Changes to a minibinder against Methanobrevibacter glutaredoxin

The target is glutaredoxin from Methanobrevibacter: MVVKVEVFTSDSCPHCPAAVNVANEAKEVLGDAADIIVCNIASEENRQKAIDLGIMAVPTIAINDEVAFVGAPALDELVNKVKSLI

The starting binder is: GEDEEFFKIYAGEGGMEVLIDAKGLTPEETYDKVAEILENFPADADISVNVQAPKEKKEEVREVIKEAVAEWKEKKKR

Computed backbone of the complex, before any changes:
């Protein structure tokens, strides 16, 4: 089963690149077990999705449509969370 | 759209962005929403508030959010 990892970002968010980097590193570790999606809220579709999920700040990582991390987690935190859902 | 503006209110350097959609909210509802969200952050958090509001309400929303941020900072000093 593939775990969906959505990283919500914005264009003007200084901490958002760190969250994307951690997610990309997690993909290197997890391979096909994780699907990494970057959702930039500059898109109205992504902004509405963030609202629908109850995301209150960026960066935020949602895993399988539930908020998992607010801010940029440590790599091992993200990897362990995804592994718990496999 | 054309009737909405996006603006930011800084409580620090703005490292994380708190997202507020004030469309359809009264000033009181906007204040309460911001206050509730900010309770999840420590007073020294590096945030900005990224606001989407109707153009005609921009200044009213700005003032309400400034009040919520100021109260949050004062509450945390206690």
């Amino acid at each position: 089963m593939v775990v969906k990892v959505e990283v919500f970002t914005s264009d003007s968010c200084p901490h958002c690149p760190a969250a994307v980097n951690v997610a990309n590193e997690a993909k290197e570790v997890l391979g096909d077990a994780a699907d990494i999606i970057v959702c930039n809220i500059a898109s109205e579709e992504n902004r509405q999705k963030a609202i629908d999920l109850g995301i209150m700040a960026v960066p935020t990582i949602a895993i399988n449509d539930e908020v998992a991390f607010v801010g940029a987690p440590a790599l091992d935190e993200l990897v362990n969370k995804v592994k718990s859902l496999i | 759209g054309e009737d909405e503006e996006f603006f930011k209110i800084y409580a620090g350097e703005g490292g994380m962005e708190v997202l507020i959609d004030a469309k359809g909210l009264t000033p009181e509802e906007t204040y309460d929403k911001v206050a509730e969200i900010l309770e999840n952050f420590p007073a020294d958090a590096d945030i900005s508030v990224n606001v989407q509001a109707p153009k005609e309400k921009k200044e009213e929303v700005r003032e309400v959010i400034k009040e919520a941020v100021a109260e949050w900072k004062e509450k945390k000093k206690r």

All structures and binding effects described here are computed predictions, not measurements.

1. The first mutant carries binder changes F6->V and A35->R, and predicted binding is improved. On binder strand 1, F6 rests against target R47, which valine only grazes, while binder N50 gains hydrogen bonds to that arginine. Removing the ring may make room for this polar pairing, though position 35, without lasting target contact, could also contribute. This becomes the current lead.

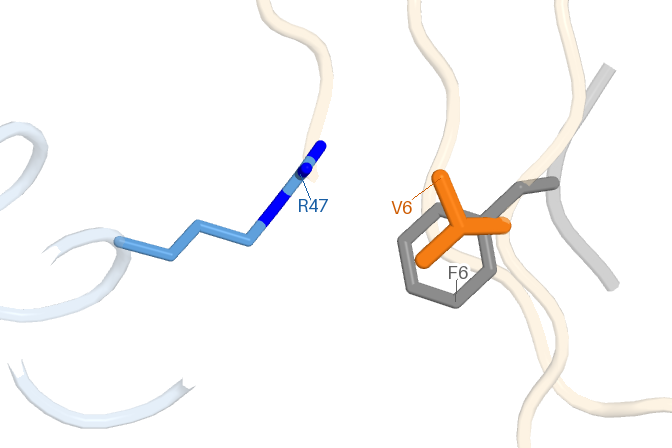
F6->V beside target R47, with the old side chain gray, the new one orange and target residues blue. Each close-up shows one of several predicted models, with close polar atoms joined by dashes; the discussion ignores those that don't recur across predictions.

2. With V6->F, M16->N, L19->I and Q52->F, predicted binding is greatly reduced. In the current lead, strand 2 lays M16 against target P59, V70 and G71, and L19 against target I41, M56 and V58; binder Q52 hydrogen-bonds to target E44 and R47. The mutant cannot be placed reliably, so disturbed hydrophobic packing is only a possible cause.

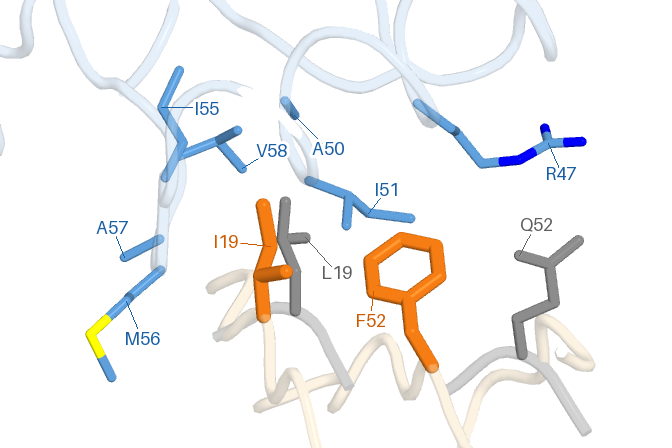
L19->I and Q52->F with target R47, M56, A57 and V58.

3. Next come K8->V, A45->M and W72->R, expected to give a much weaker binder. Of the original residues, only K8 engages the target, hydrogen-bonding to its S12. No dependable bound arrangement emerges, so we cannot tell which change does the damage.

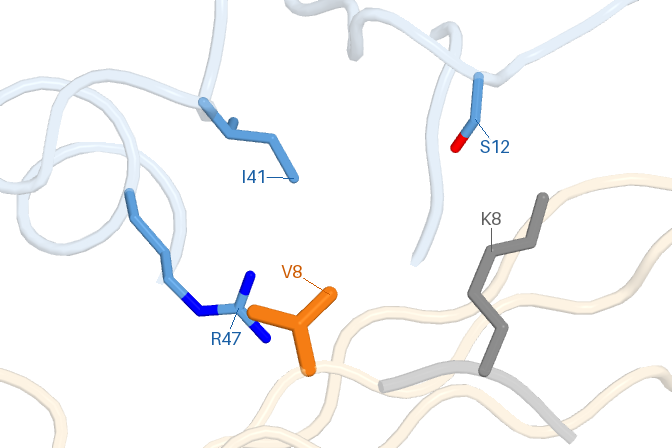
K8->V, overlaid on the earlier design's pose, with target S12, I41 and R47.

4. Combining M16->Q, L19->I, I20->Y and N50->E sharply reduces predicted binding. Three changes fall on strand 2, including I20, which only brushes target R47, and the fourth replaces that arginine's hydrogen-bond partner on strand 3. Hydrophobic and polar contacts may both suffer, but the mutant's position is too uncertain to say.

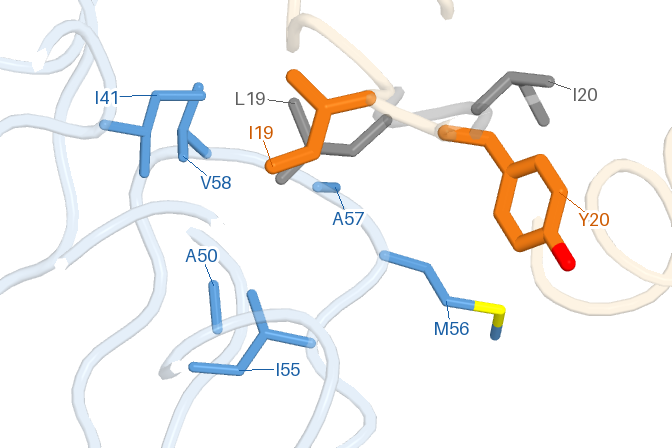
L19->I and I20->Y near target I41, A50 and I55 through V58.

5. The mutant with I37->R and I65->V is expected to be a stronger binder. On helix 1, R37 leans on target M56 as isoleucine does, plausibly through its hydrocarbon stem; binder position 65 stays out of contact. Target E44 gains a hydrogen bond from the binder's G1 backbone, but also a like-charged neighbour in binder E4. These contacts do not clearly explain the gain. Both changes are kept.

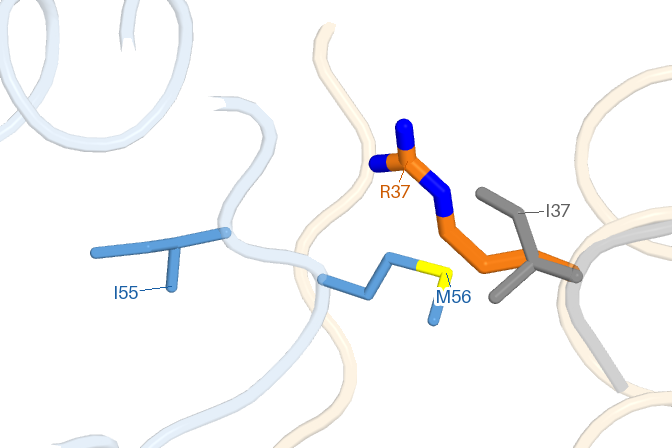
I37->R beside target I55 and M56.

6. Now we take K8->V, Y10->K and E39->D, and predicted binding is improved. Valine gives up lysine's hydrogen bond to the target S12 backbone, so that bond appears dispensable, and the other two positions make no lasting contact. Binder M16 and E17 gain packing against target V58 and S12 respectively, perhaps offsetting this loss and binder N40's departure from target M56. All three changes enter the current lead.

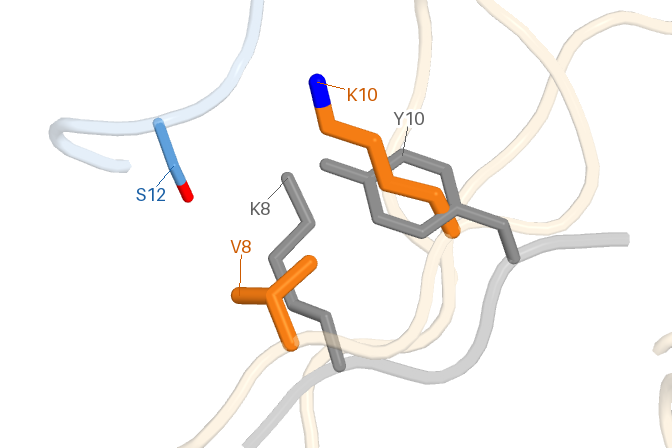
K8->V and Y10->K with target S12.

7. L19->Y with F41->A is expected to make a far weaker binder. L19 nestles among target I41, M56, A57 and V58, its backbone bonded to M56, while the binder's loop residue F41 skims target A57. Tyrosine may be too bulky for leucine's place, but there is no trustworthy complex to check, and F41->A may share the blame.

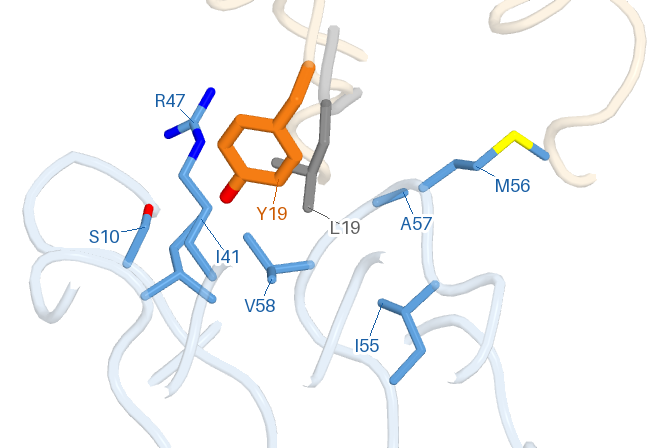
L19->Y among target I41, M56, A57 and V58.

8. After I9->V and V69->L, predicted binding is improved. Neither position, on strand 1 and helix 2 respectively, holds a target contact before or after. Binder N40 returns to target M56, and binder M16 loses target V58. The benefit may be indirect, through the binder's own fold, since the contacts leave it unexplained. Both changes carry forward.

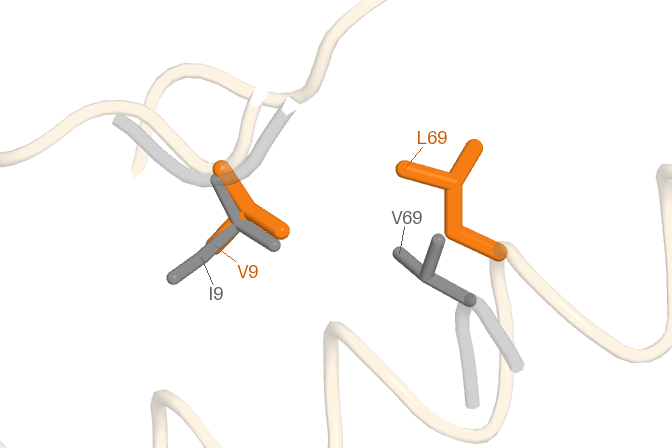
I9->V and V69->L, with no target residue near enough to draw.

9. Q52->F and K66->E together reduce predicted binding. On strand 3, phenylalanine still lies against target R47 but cannot supply glutamine's hydrogen bond. That suggests the arginine prefers a hydrogen-bonding partner, although the charge reversal on helix 2, which makes no target contact, may matter too.

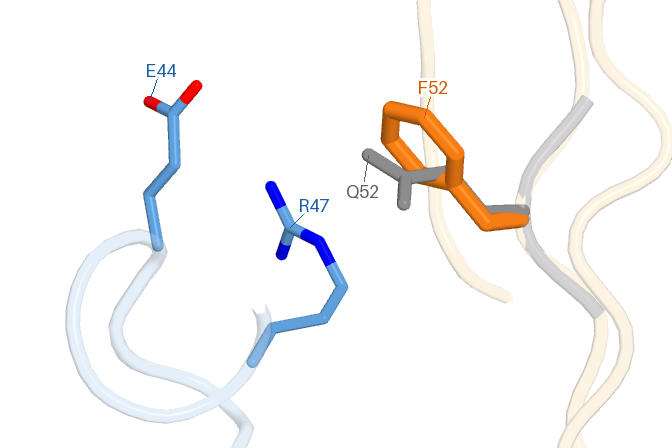
Q52->F facing target E44 and R47.

10. With N50->S, Q52->Y and K73->R, we expect a much weaker binder. Binder positions 50 and 52 both lose their hydrogen bonds to target R47, though the tyrosine still packs there; position 73 makes no contact. Binder M16 also shifts from target P59 and G71 toward A57. Serine may be too short, and tyrosine poorly shaped, to hold the arginine.

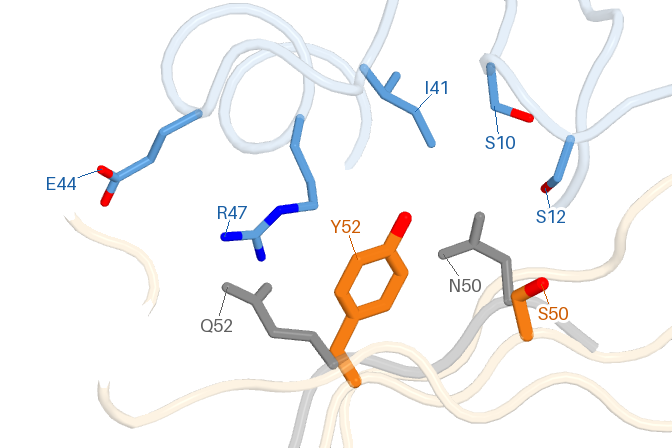
Q52->Y and N50->S near target I41, E44 and R47.

11. Predicted binding is reduced by M16->R plus N40->D. Methionine fits against target P59, V70 and G71, whereas arginine only skirts this largely nonpolar patch, probably a poor home for a charge. On helix 1, D40 also loses asparagine's contact with target M56, so either change could be responsible.

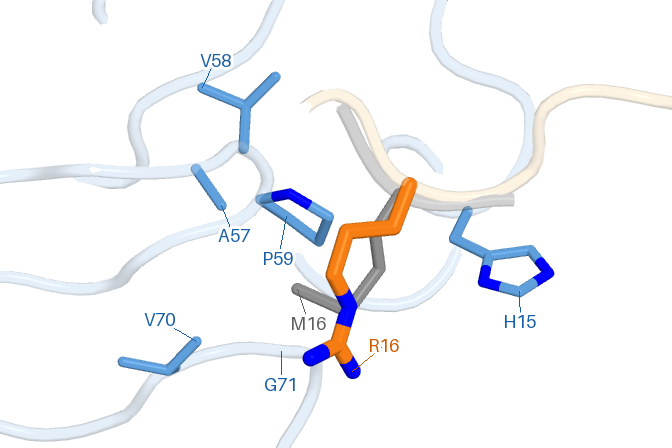
M16->R with target H15, P59, V70 and G71.

12. For R37->K, F41->Y and N50->E, predicted binding is strongly reduced. The original residues touch target M56, A57 and R47 respectively, and the mutant finds no convincing placement. The cause remains open, but adding an acid near an arginine evidently guarantees nothing.

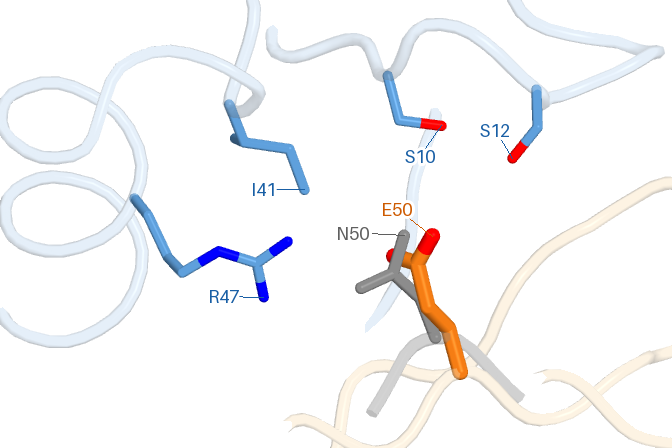
N50->E with target S10, S12, I41 and R47.

13. G15->M and L19->V leave predicted binding essentially unchanged. Binder M15 keeps the backbone hydrogen bond to target H15 and adds packing against P14 and H15. Binder V19 keeps its backbone bond to target M56 and most of leucine's neighbours, but no longer reaches V58. The changes may be harmless or may cancel out, and the current lead stays.

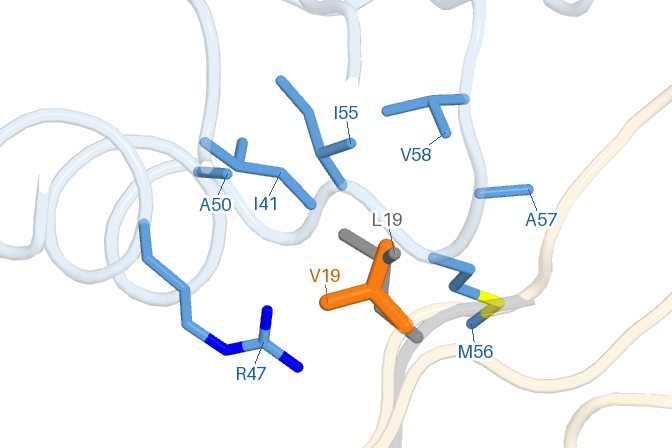
L19->V among target I41, M56, A57 and V58.

14. The mutant with A11->G, K23->R, G24->N and Q52->E is expected to be a stronger binder. E52 keeps its packing against target R47 and trades a hydrogen bond for a salt bridge, a plausible source of the gain, though not tested alone. Among the loop changes, only R23 reaches the target, lightly, at Q48 and I51. Binder M16 adds contacts with target H15 and V58, and binder V6 with R47. All four changes join the current lead.

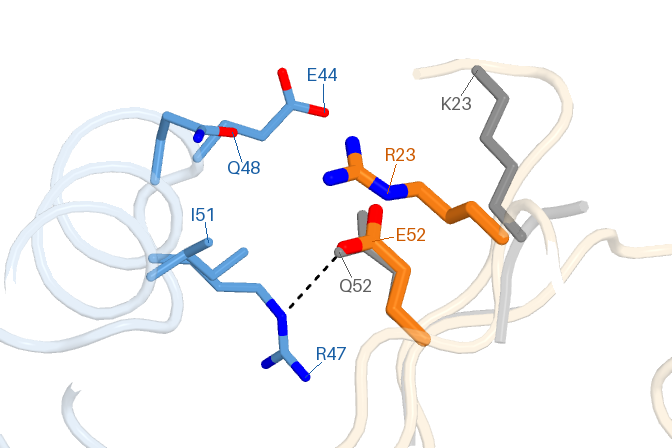
Q52->E and K23->R with target E44, R47, Q48 and I51.

15. With G14->F, G15->V and V18->Y, predicted binding is greatly reduced. Binder Y18 gains packing against target M56 and A57, but F14 still only grazes target P14, and V15 loses the backbone hydrogen bond to target H15. Since methionine at position 15 preserves that bond, the trouble may be valine's branching or the neighbouring changes reshaping the loop.

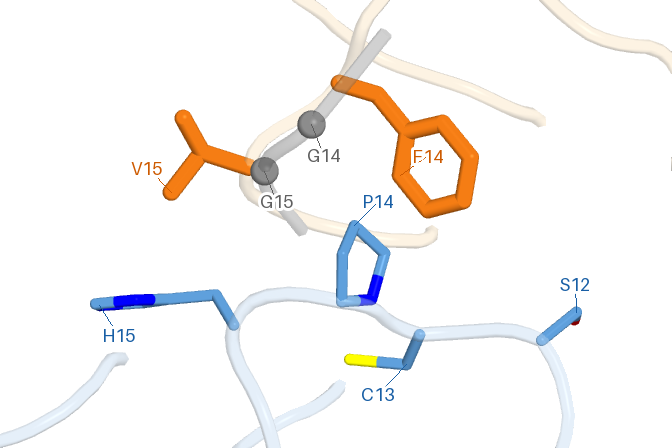
G15->V and G14->F beside target S12, C13, P14 and H15.

16. M16->Y and E17->Y are expected to yield a far weaker binder. On strand 2, E17 hydrogen-bonds to target S10, S12 and the C13 backbone. Y17 packs in that region and retains the main-chain pairing with target V58, but its side chain bonds only to the S12 backbone. Y16 keeps just target V70 from methionine's patch, and binder G15 loses its bond to target H15. The rings seem to fit poorly.

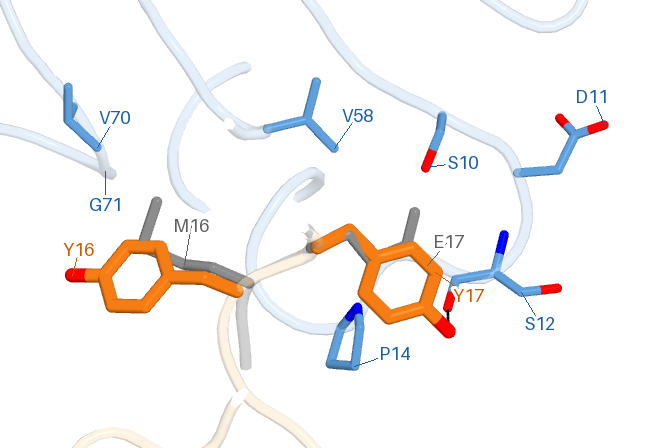
E17->Y and M16->Y with target S10, S12, P14, V58 and V70.

17. With M16->F and E17->F, predicted binding is also greatly reduced. F16 retains target P59, V70 and G71, and F17 keeps the backbone pairing with target V58, but glutamate's side-chain hydrogen bonds vanish, as does the bond from binder G15 to target H15. Aromatic packing apparently cannot replace this polar network, though neither change is isolated.

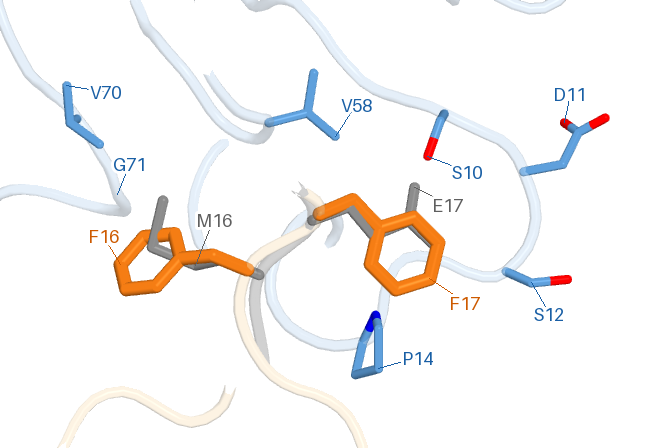
E17->F and M16->F with target S10, S12, V58, V70 and G71.

The best design is mutant 14, expected to be a much stronger binder than the start. It accumulates the changes of mutants 1, 5, 6, 8 and 14: GEDEEVFVVKGGEGGMEVLIDARNLTPEETYDKVRERLDNFPADADISVNVEAPKEKKEEVREVVKEALAEWKEKKKR

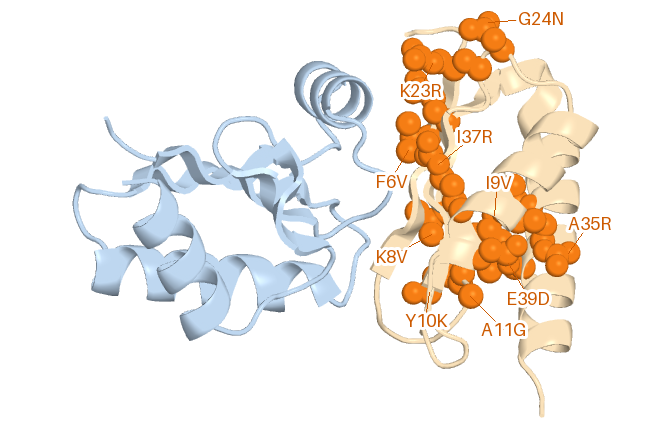
The final complex, with the target pale blue, the binder pale orange and side chains that differ from the start as orange spheres.

So what does this target want? The predictions favor a binder whose backbone at positions 15, 17 and 19 pairs with target H15, V58 and M56. Along that stretch they favor flexible, nonpolar M16 for the target's P59, V70 and G71 patch, hydrogen-bonding E17 for its S10 to C13 loop, and an aliphatic residue such as L19 against its I41 and M56.

Around this centre, they favor binder R37 and N40 against target M56, binder F41 against target A57 and V70, and polar partners for target R47: an amide at binder position 50 and an acid at 52. Because every mutant combines changes, the warnings are tentative: in the binder, avoid aromatic rings at 16, 17, 19 and 52, polar or charged residues at 16, serine or glutamate at 50, and loop changes that break the backbone bond to target H15.